The target is Nodulation protein L from Bacteroidia.

Target sequence: MEDIKQNNKFPEVTYDAFAPEFVNMRKEAAQLTLKFNTTGDISYLEELFERKFEDVQINPPFHCNYGGNKIQFGKKVFINFNCAFQPFGEIIIGDHAFIGPNVQMYTAIHPTDPVKRVEGESSCSKIEIGDNVWIGGGSVILPGVSIGEGCTIGAGSVVTRSIPPRSVAVGNPCRVIKTV

Starting minibinder: MTKEEKLELLMADYKFFKEFQDEEDKDEINYVPFEYKGKIIEVPISASMTIEEAEEAFKKGLNQ

Backbone model:
């Protein structure tokens, strides 16, 4: 009997990306990330996410288009330069995460059907990054993915499916190559 | 991704690894995994290596 219904992705949630509150959230995020990126002052990101960080280091530039509870960082998180997070569907990053440069996390999903796309239909699905995860630089994390605690994701990976805890995974598409 | 671009990202990752290793663990060998041109590569590194030594190790991995 195969274990066939492992849910490798979080469920999708539909939303109207053009609703005024979301447009306003994106405007605020653009302003505060610009201030962080030009000054290096982490307090602009603490304002954007409405919380004080516990030993979080983020190397500018940092690109993020929503704030508030849309991103949550654990303590002792390191995010290298030029990362881009689209967190509408929520991005949750655990303690002691190390995120390499040029890492992209996307929670937004647009229809492949061009008629639905013109009509403005959007969905999102959250991303969860466990404690003590290292994401190698240049990796892309797709909507709905969880990366279990203790994982190492090799540089330049495209993570299209959830990765179980304490795994080493690489490639495009990203595949587990061993456990630790 | 070009070889040069992959090397740059690997070196940025290594510099963070080197900065974070406790003094007592500086000689511990860690294998850095990645894929390049369809090959799965694991490069042995330690925090006690010089930047130049780590760069050479990654270059050798990329040239397999």
């Amino acid at each position: 009997m195969e274990d066939i219904k492992q849910n490798n992705k979080f469920p999708e949630v539909t939303y109207d990306a053009f609703a005024p509150e979301f447009v306003n959230m994106r405007k605020e995020a653009a302003q505060l990330t610009l201030k962080f990126n030009t000054t290096g002052d982490i307090s602009y990101l603490e304002e954007l996410f409405e919380r004080k960080f516990e030993d979080v280091q983020i190397n500018p530039p940092f690109h993020c288009n929503y704030g508030g509870n849309k991103i949550q960082f654990g303590k002792k998180v390191f995010i290298n330069f030029n990362c881009a997070f689209q967190p509408f569907g929520e991005i949750i990053i655990g303690d002691h995460a190390f995120i390499g440069p040029n890492v992209q996390m996307y929670t937004a999903i647009h229809p492949t059907d061009p008629v639905k796309r013109v009509e403005g239909e959007s969905s999102c699905s959250k991303i969860e990054i466990g404690d003590n995860v290292w994401i190698g630089g240049g990796s892309v994390i797709l909507p709905g993915v969880s990366i279990g605690e203790g994982c190492t994701i090799g540089a330049g990976s495209v993570v299209t499916r959830s990765i179980p805890p304490r795994s080493v995974a690489v490639g495009n598409p990203c595949r587990v190559i061993k456990t630790v | 991704m070009t070889k040069e671009e992959k090397l740059e990202l690997l070196m940025a990752d290594y510099k963070f690894f080197k900065e974070f290793q406790d003094e007592e663990d500086k000689d511990e060998i860690n294998y850095v995994p990645f894929e390049y041109k369809g090959k799965i590569i694991e490069v042995p590194i330690s925090a006690s290596m010089t930047i130049e030594e780590a760069e050479e190790a990654f270059k050798k991995g990329l040239n397999q």

All structures here are computed, and every effect on binding is a prediction that has not been tested by experiment.

The first candidate, F17Y+Y31E, leaves predicted binding essentially unchanged, so the starting design stays. F17, on the binder's first helix, lies against the target's W134, and tyrosine does not hold that contact steadily. Binder position 31, on the first strand, has no stable partner as either tyrosine or glutamate. The model appears able to spare the W134 contact, at least with an aromatic ring still at 17.

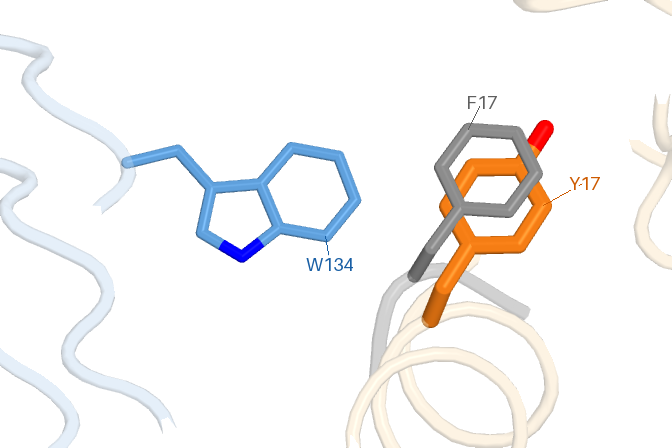
F17Y beside target W134, with the old side chain in gray, the new one in orange and the target in blue. The close-ups each come from a single predicted structure, whose polar contacts are dashed; the discussion ignores those that don't recur across predictions.

With D13W+L62F the modelled interface deteriorates, and neither mutation is kept. The binder's D13 sits against target G136 and hydrogen-bonds to the backbone of G137, while L62, on the second helix, makes no lasting contact. The candidate cannot be placed reliably on the target. Glycines leave their backbone exposed to a short polar side chain, so a bulky indole at 13 is the likelier culprit, though L62F is not excluded.

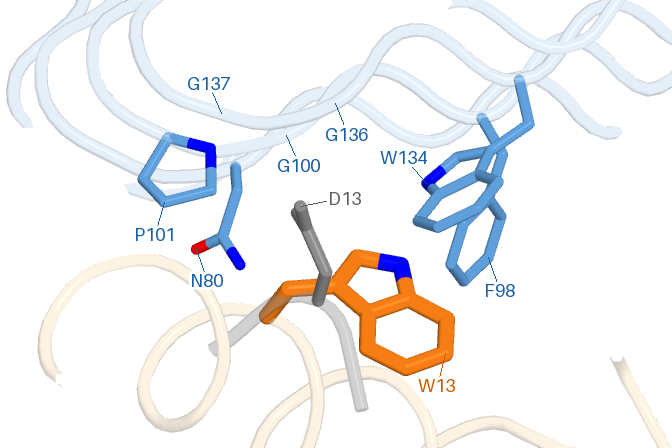
D13W among target residues including F98, P101, W134, G136 and G137.

D13N+F16Y is disfavored by the calculation and dropped. Again no trustworthy binding pose emerges. Asparagine keeps the size of the binder's aspartate but loses its charge, and tyrosine adds a hydroxyl to F16, which rested against target N80. The G137 backbone may prefer a carboxylate, or position 16 may lack room; this pair cannot tell us which.

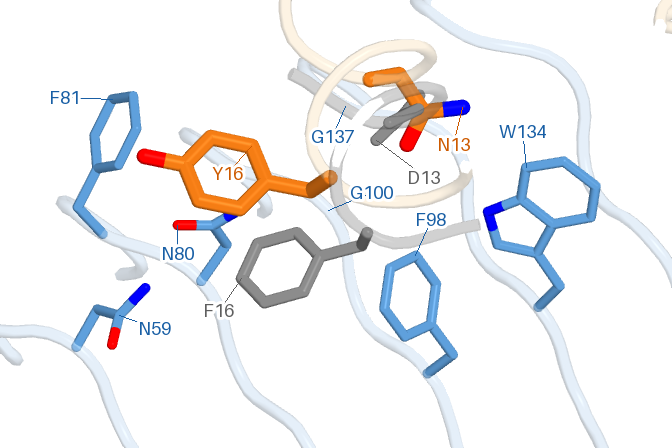
D13N and F16Y near target N80, F81, F98, W134 and G137.

F16H+E35F makes little difference to the prediction and is not adopted, although its contacts differ. The binder's H16 trades target N80 for the rings of F78 and F98. On the first strand, E35 touched target G171 and hydrogen-bonded to the N172 backbone; F35 lies against both. Binder residues 33 and 35 now form backbone hydrogen bonds with target A155, while P33 reaches G154 and F34 reaches A155. However, the binder's K6 loses its own hydrogen bond to the A155 backbone, so gains and losses may cancel.

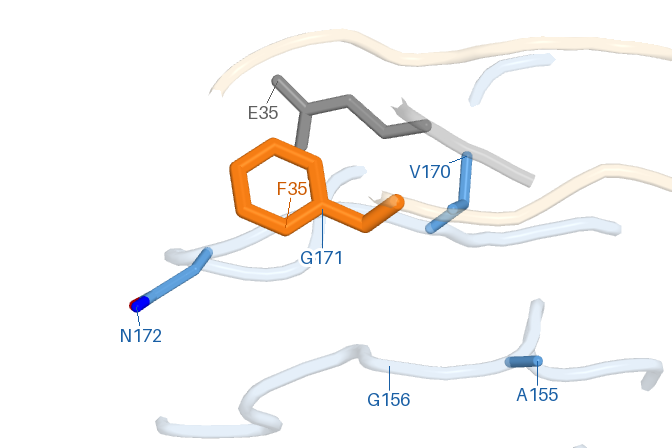
E35F with target A155, G156, V170, G171 and N172.

K6M+F16H is predicted to boost binding greatly and becomes the best design so far. On the binder's first helix, M6 replaces the lysine's hydrogen bond with a nonpolar contact to target A155, and H16 again moves from N80 to F78 and F98. Methionine can plausibly cover an alanine without the cost of partly burying a charge, and an imidazole suits aromatic neighbours. Since F16H also appeared in a neutral pair, it is tempting to credit M6, but neither mutation is tested alone.

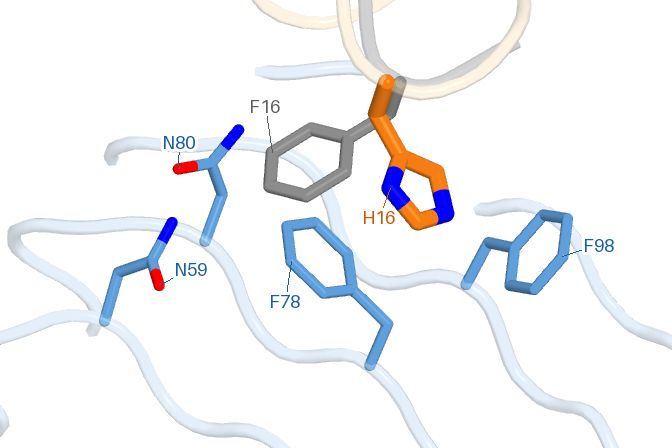
F16H with target N59, F78, N80 and F98.

Adding L9I+E42H to that design diminishes predicted binding, and both are discarded. The binder's L9 spans target P101, N102 and G137, whereas isoleucine, which branches closer to the backbone, misses N102. On the binder's second strand, E42 gives up a salt bridge with target K178 for a histidine that only grazes I177. Either loss could account for the decline.

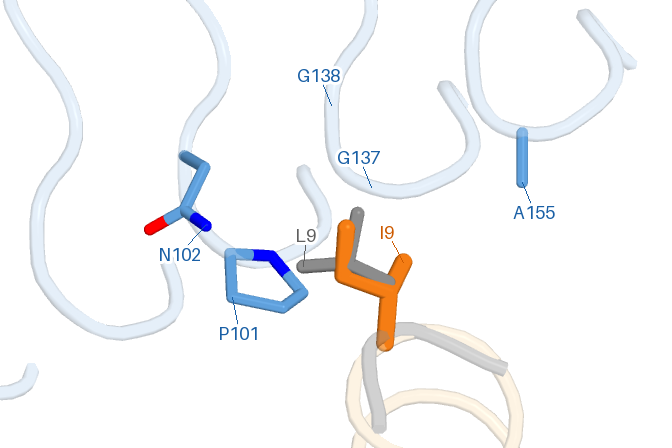
L9I with target P101, N102, G137, G138 and A155.

The modelled interface improves with E35F+Y36F+K37D, and all three mutations are carried forward. In this background the binder's E35 had touched target V170 and G171 and formed a salt bridge with R175. F35 instead lies over G171 and N172, and the backbone hydrogen bonds from binder residues 33 and 35 to target A155 appear again. The binder's P33 also gains G154, and E42 gains I177. Binder positions 36 and 37 have no persistent contacts before or after. I suspect the flat ring helps seat the strand against the target backbone, this time with no K6 hydrogen bond to lose, but the other two mutations could contribute indirectly.

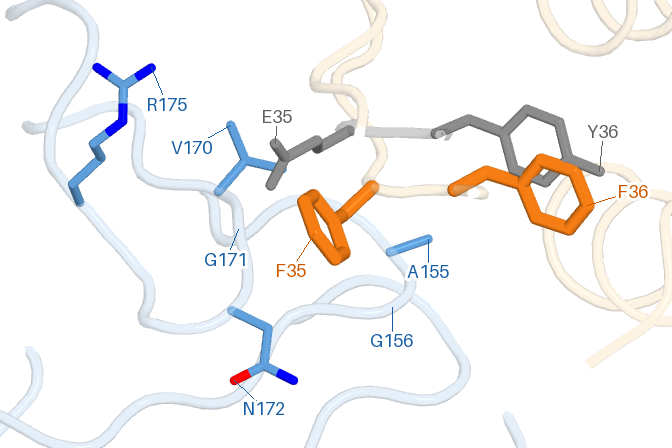
E35F and Y36F near target A155, V170, G171, N172 and R175.

N30M+F35E is predicted to weaken binding, so the best design so far stands. At the binder's position 30, previously without a stable partner, methionine reaches target W134. The restored E35 recovers its R175 salt bridge but loses the backbone bond to A155 and the contact with N172. On the binder's helix, F20 picks up target F78, but M6 leaves A155 and F17 leaves W134. This fits the idea that a well-seated strand is worth more here than the ion pair.

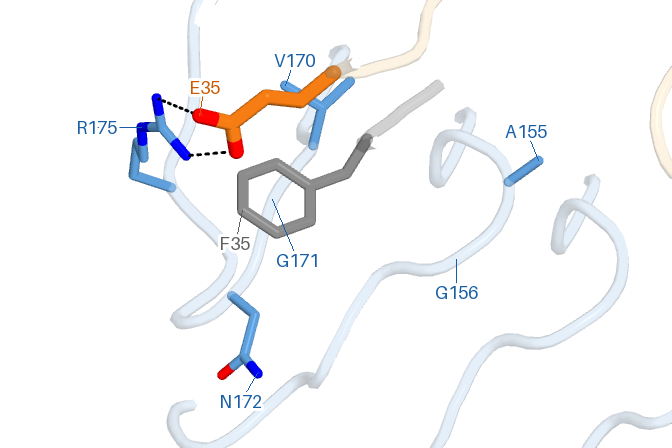
F35E with target A155, V170, G171, N172 and R175.

The calculation strongly disfavors L9Q+D13Q+P33N, which is rejected. No dependable pose is found. These mutations disturb the binder's L9 over target P101, N102 and G137, its D13 at G136 and G137, and its P33, which nestles among T152, G154, V168 and V170. Putting amides at two nonpolar contacts while lengthening and neutralizing the aspartate probably undermines both helix and strand, though the blame cannot be divided.

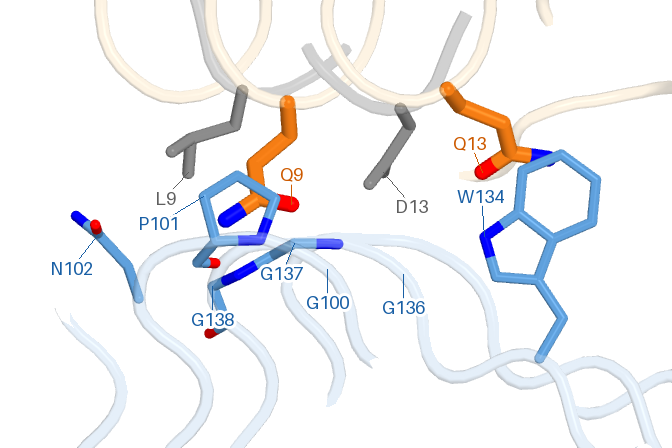
D13Q and L9Q, with the candidate superposed on the earlier design's pose, near target P101, N102, G136 and G137.

With M6Y+F17L, predicted binding falls sharply and the pair is set aside. The binder's Y6 actually does more than methionine, touching target A155 and G156 and hydrogen-bonding to both backbones. But L17 only brushes target W134, and the binder's L9 loses G137. Because the W134 contact was lost earlier without evident cost, that alone is a poor explanation. The larger residue at 6 may shift the helix, or 17 may need a ring for reasons the contacts do not show.

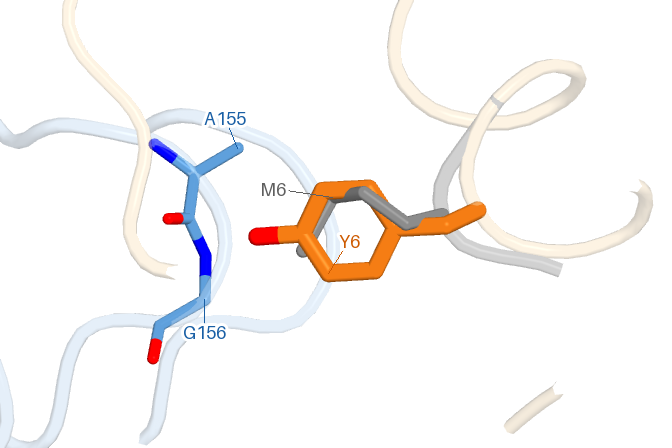
M6Y beside target A155 and G156.

For H16L+F34Y the modelled interface deteriorates, and neither is retained. The binder's L16 keeps target F78 and F98 and adds W134, while Y34 touches A155 just as F34 did. These contacts do not explain the result. Histidine's flat, polar ring may suit the site better than leucine, or the added hydroxyl at 34 may carry a cost.

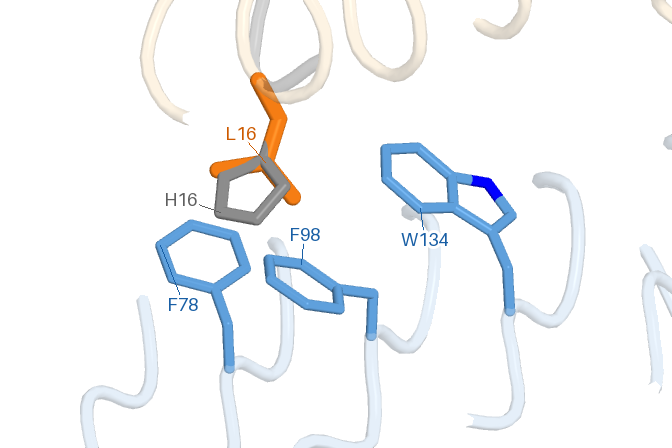
H16L with target F78, F98 and W134.

F17Q+F35H+I40V is heavily disfavored by the calculation and goes no further. The binder's Q17 makes only glancing contact with target F98 and W134. H35 keeps the A155 backbone bond and the G171 contact and adds a hydrogen bond to the G156 backbone, but lets go of N172. V40, on the second strand, still touches target V170, while the binder's P33 loses T152. All three mutations reduce nonpolar surface, and an extra hydrogen bond does not seem to compensate.

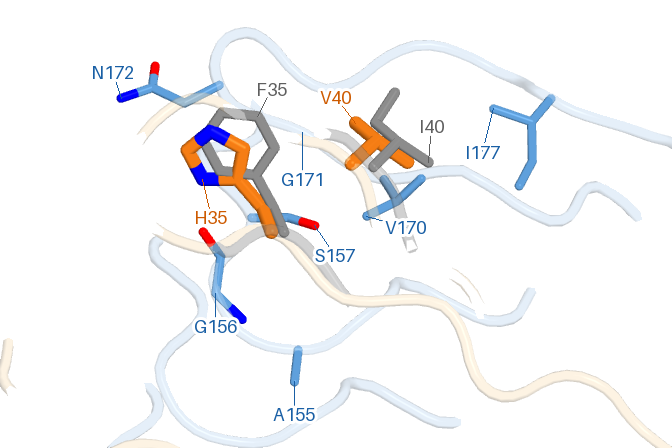
F35H and I40V near target A155, G156, V170, G171, N172 and I177.

L9V+P33H+F34Y lowers predicted binding and is also left behind. The binder's V9 and Y34 keep the same partners as their predecessors. H33 retains the A155 backbone bond and target V168 and V170, but exchanges T152 and G154 for I177. Meanwhile the binder's E42 loses both I177 and the K178 salt bridge, and D13 loses G136. A plausible reading is that histidine cannot tuck in as proline does and displaces the neighbouring strand.

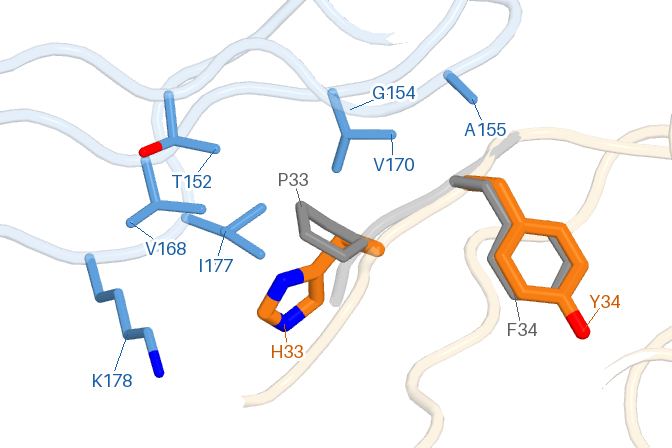
P33H and F34Y near target T152, G154, A155, V168, V170, I177 and K178.

N30I+Y31E is favored by the calculation, giving a new best design so far. The binder's I30 gains a contact with target W134 that asparagine lacked, while position 31 only skims K178 as either residue. Isoleucine suits both a strand and an indole neighbour, so it is the likelier contributor, although E31 could add some attraction to the lysine. Methionine at 30 also reached W134, but any benefit there may have been masked by F35E.

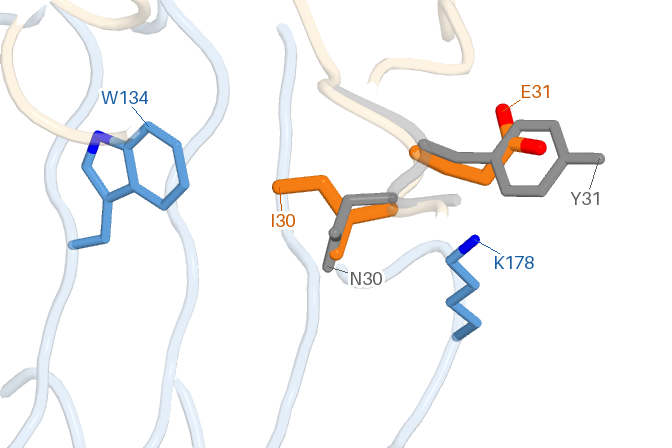
N30I and Y31E with target W134 and K178.

The modelled interface deteriorates severely with P33K+I40V, and neither mutation is kept. The binder's K33 abandons target T152, G154, V168 and V170 along with the A155 backbone bond, touching I177 instead and bringing its positive charge close to K178. V40 keeps V170 but no longer reaches I177. The binder's I30 also loses W134, and E42 loses I177 and its salt bridge. Charge repulsion and poorer nonpolar fit together probably unseat the strands.

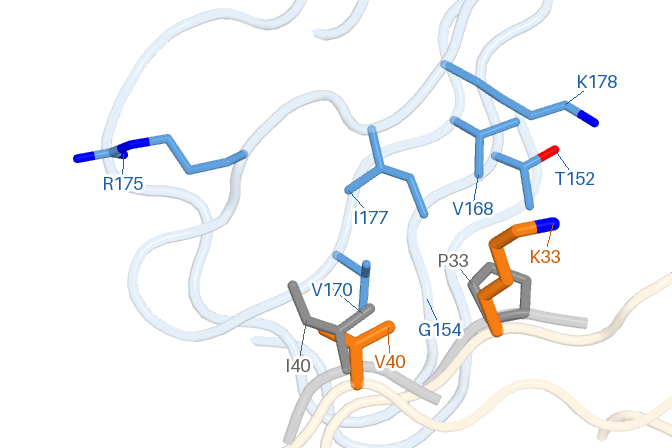
P33K and I40V near target T152, G154, V168, V170, I177 and K178.

The best design overall is therefore the one reached with N30I+Y31E. It carries K6M+F16H+N30I+Y31E+E35F+Y36F+K37D and is predicted to bind far better than the start, with a confidently modelled interface.

Final minibinder: MTKEEMLELLMADYKHFKEFQDEEDKDEIIEVPFFFDGKIIEVPISASMTIEEAEEAFKKGLNQ

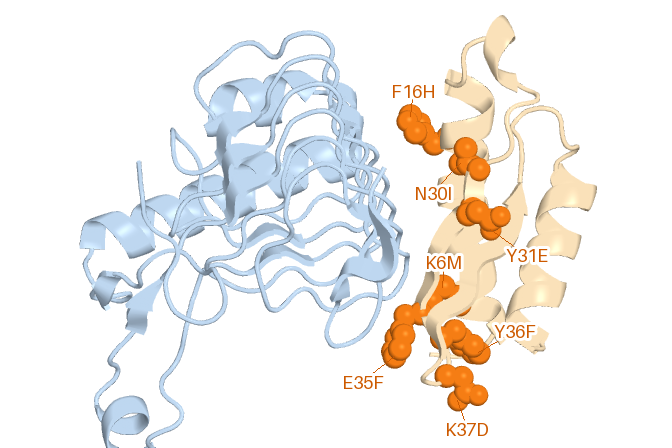
The final complex, with the target in pale blue, the binder in pale orange and the side chains that differ from the start as orange spheres.

The predictions favor a binder that meets this target with a helix and a pair of strands, bearing in mind that every mutation was judged in combination. On the helix, they favor methionine at 6 against target A155, leucine at 9 over P101, N102 and G137, and aspartate at 13 for the G137 backbone, with A12 beside F81 and P101. Histidine at 16 suits target F78 and F98, while an aromatic ring at 17 and isoleucine at 30 flank W134.

On the strands, they favor a compact proline at 33 among target T152, G154, V168 and V170, and phenylalanines at 34 and 35, with the backbone of 33 and 35 bonded to A155. Isoleucine at 40 covers target V170 and I177, and glutamate at 42 pairs with K178. The models argue against replacing the binder's D13 or P33, shortening I40, removing the ring at 17, or placing positive charge near target K178. They also warn against giving up snug nonpolar contact merely to gain a hydrogen bond or a salt bridge with target R175.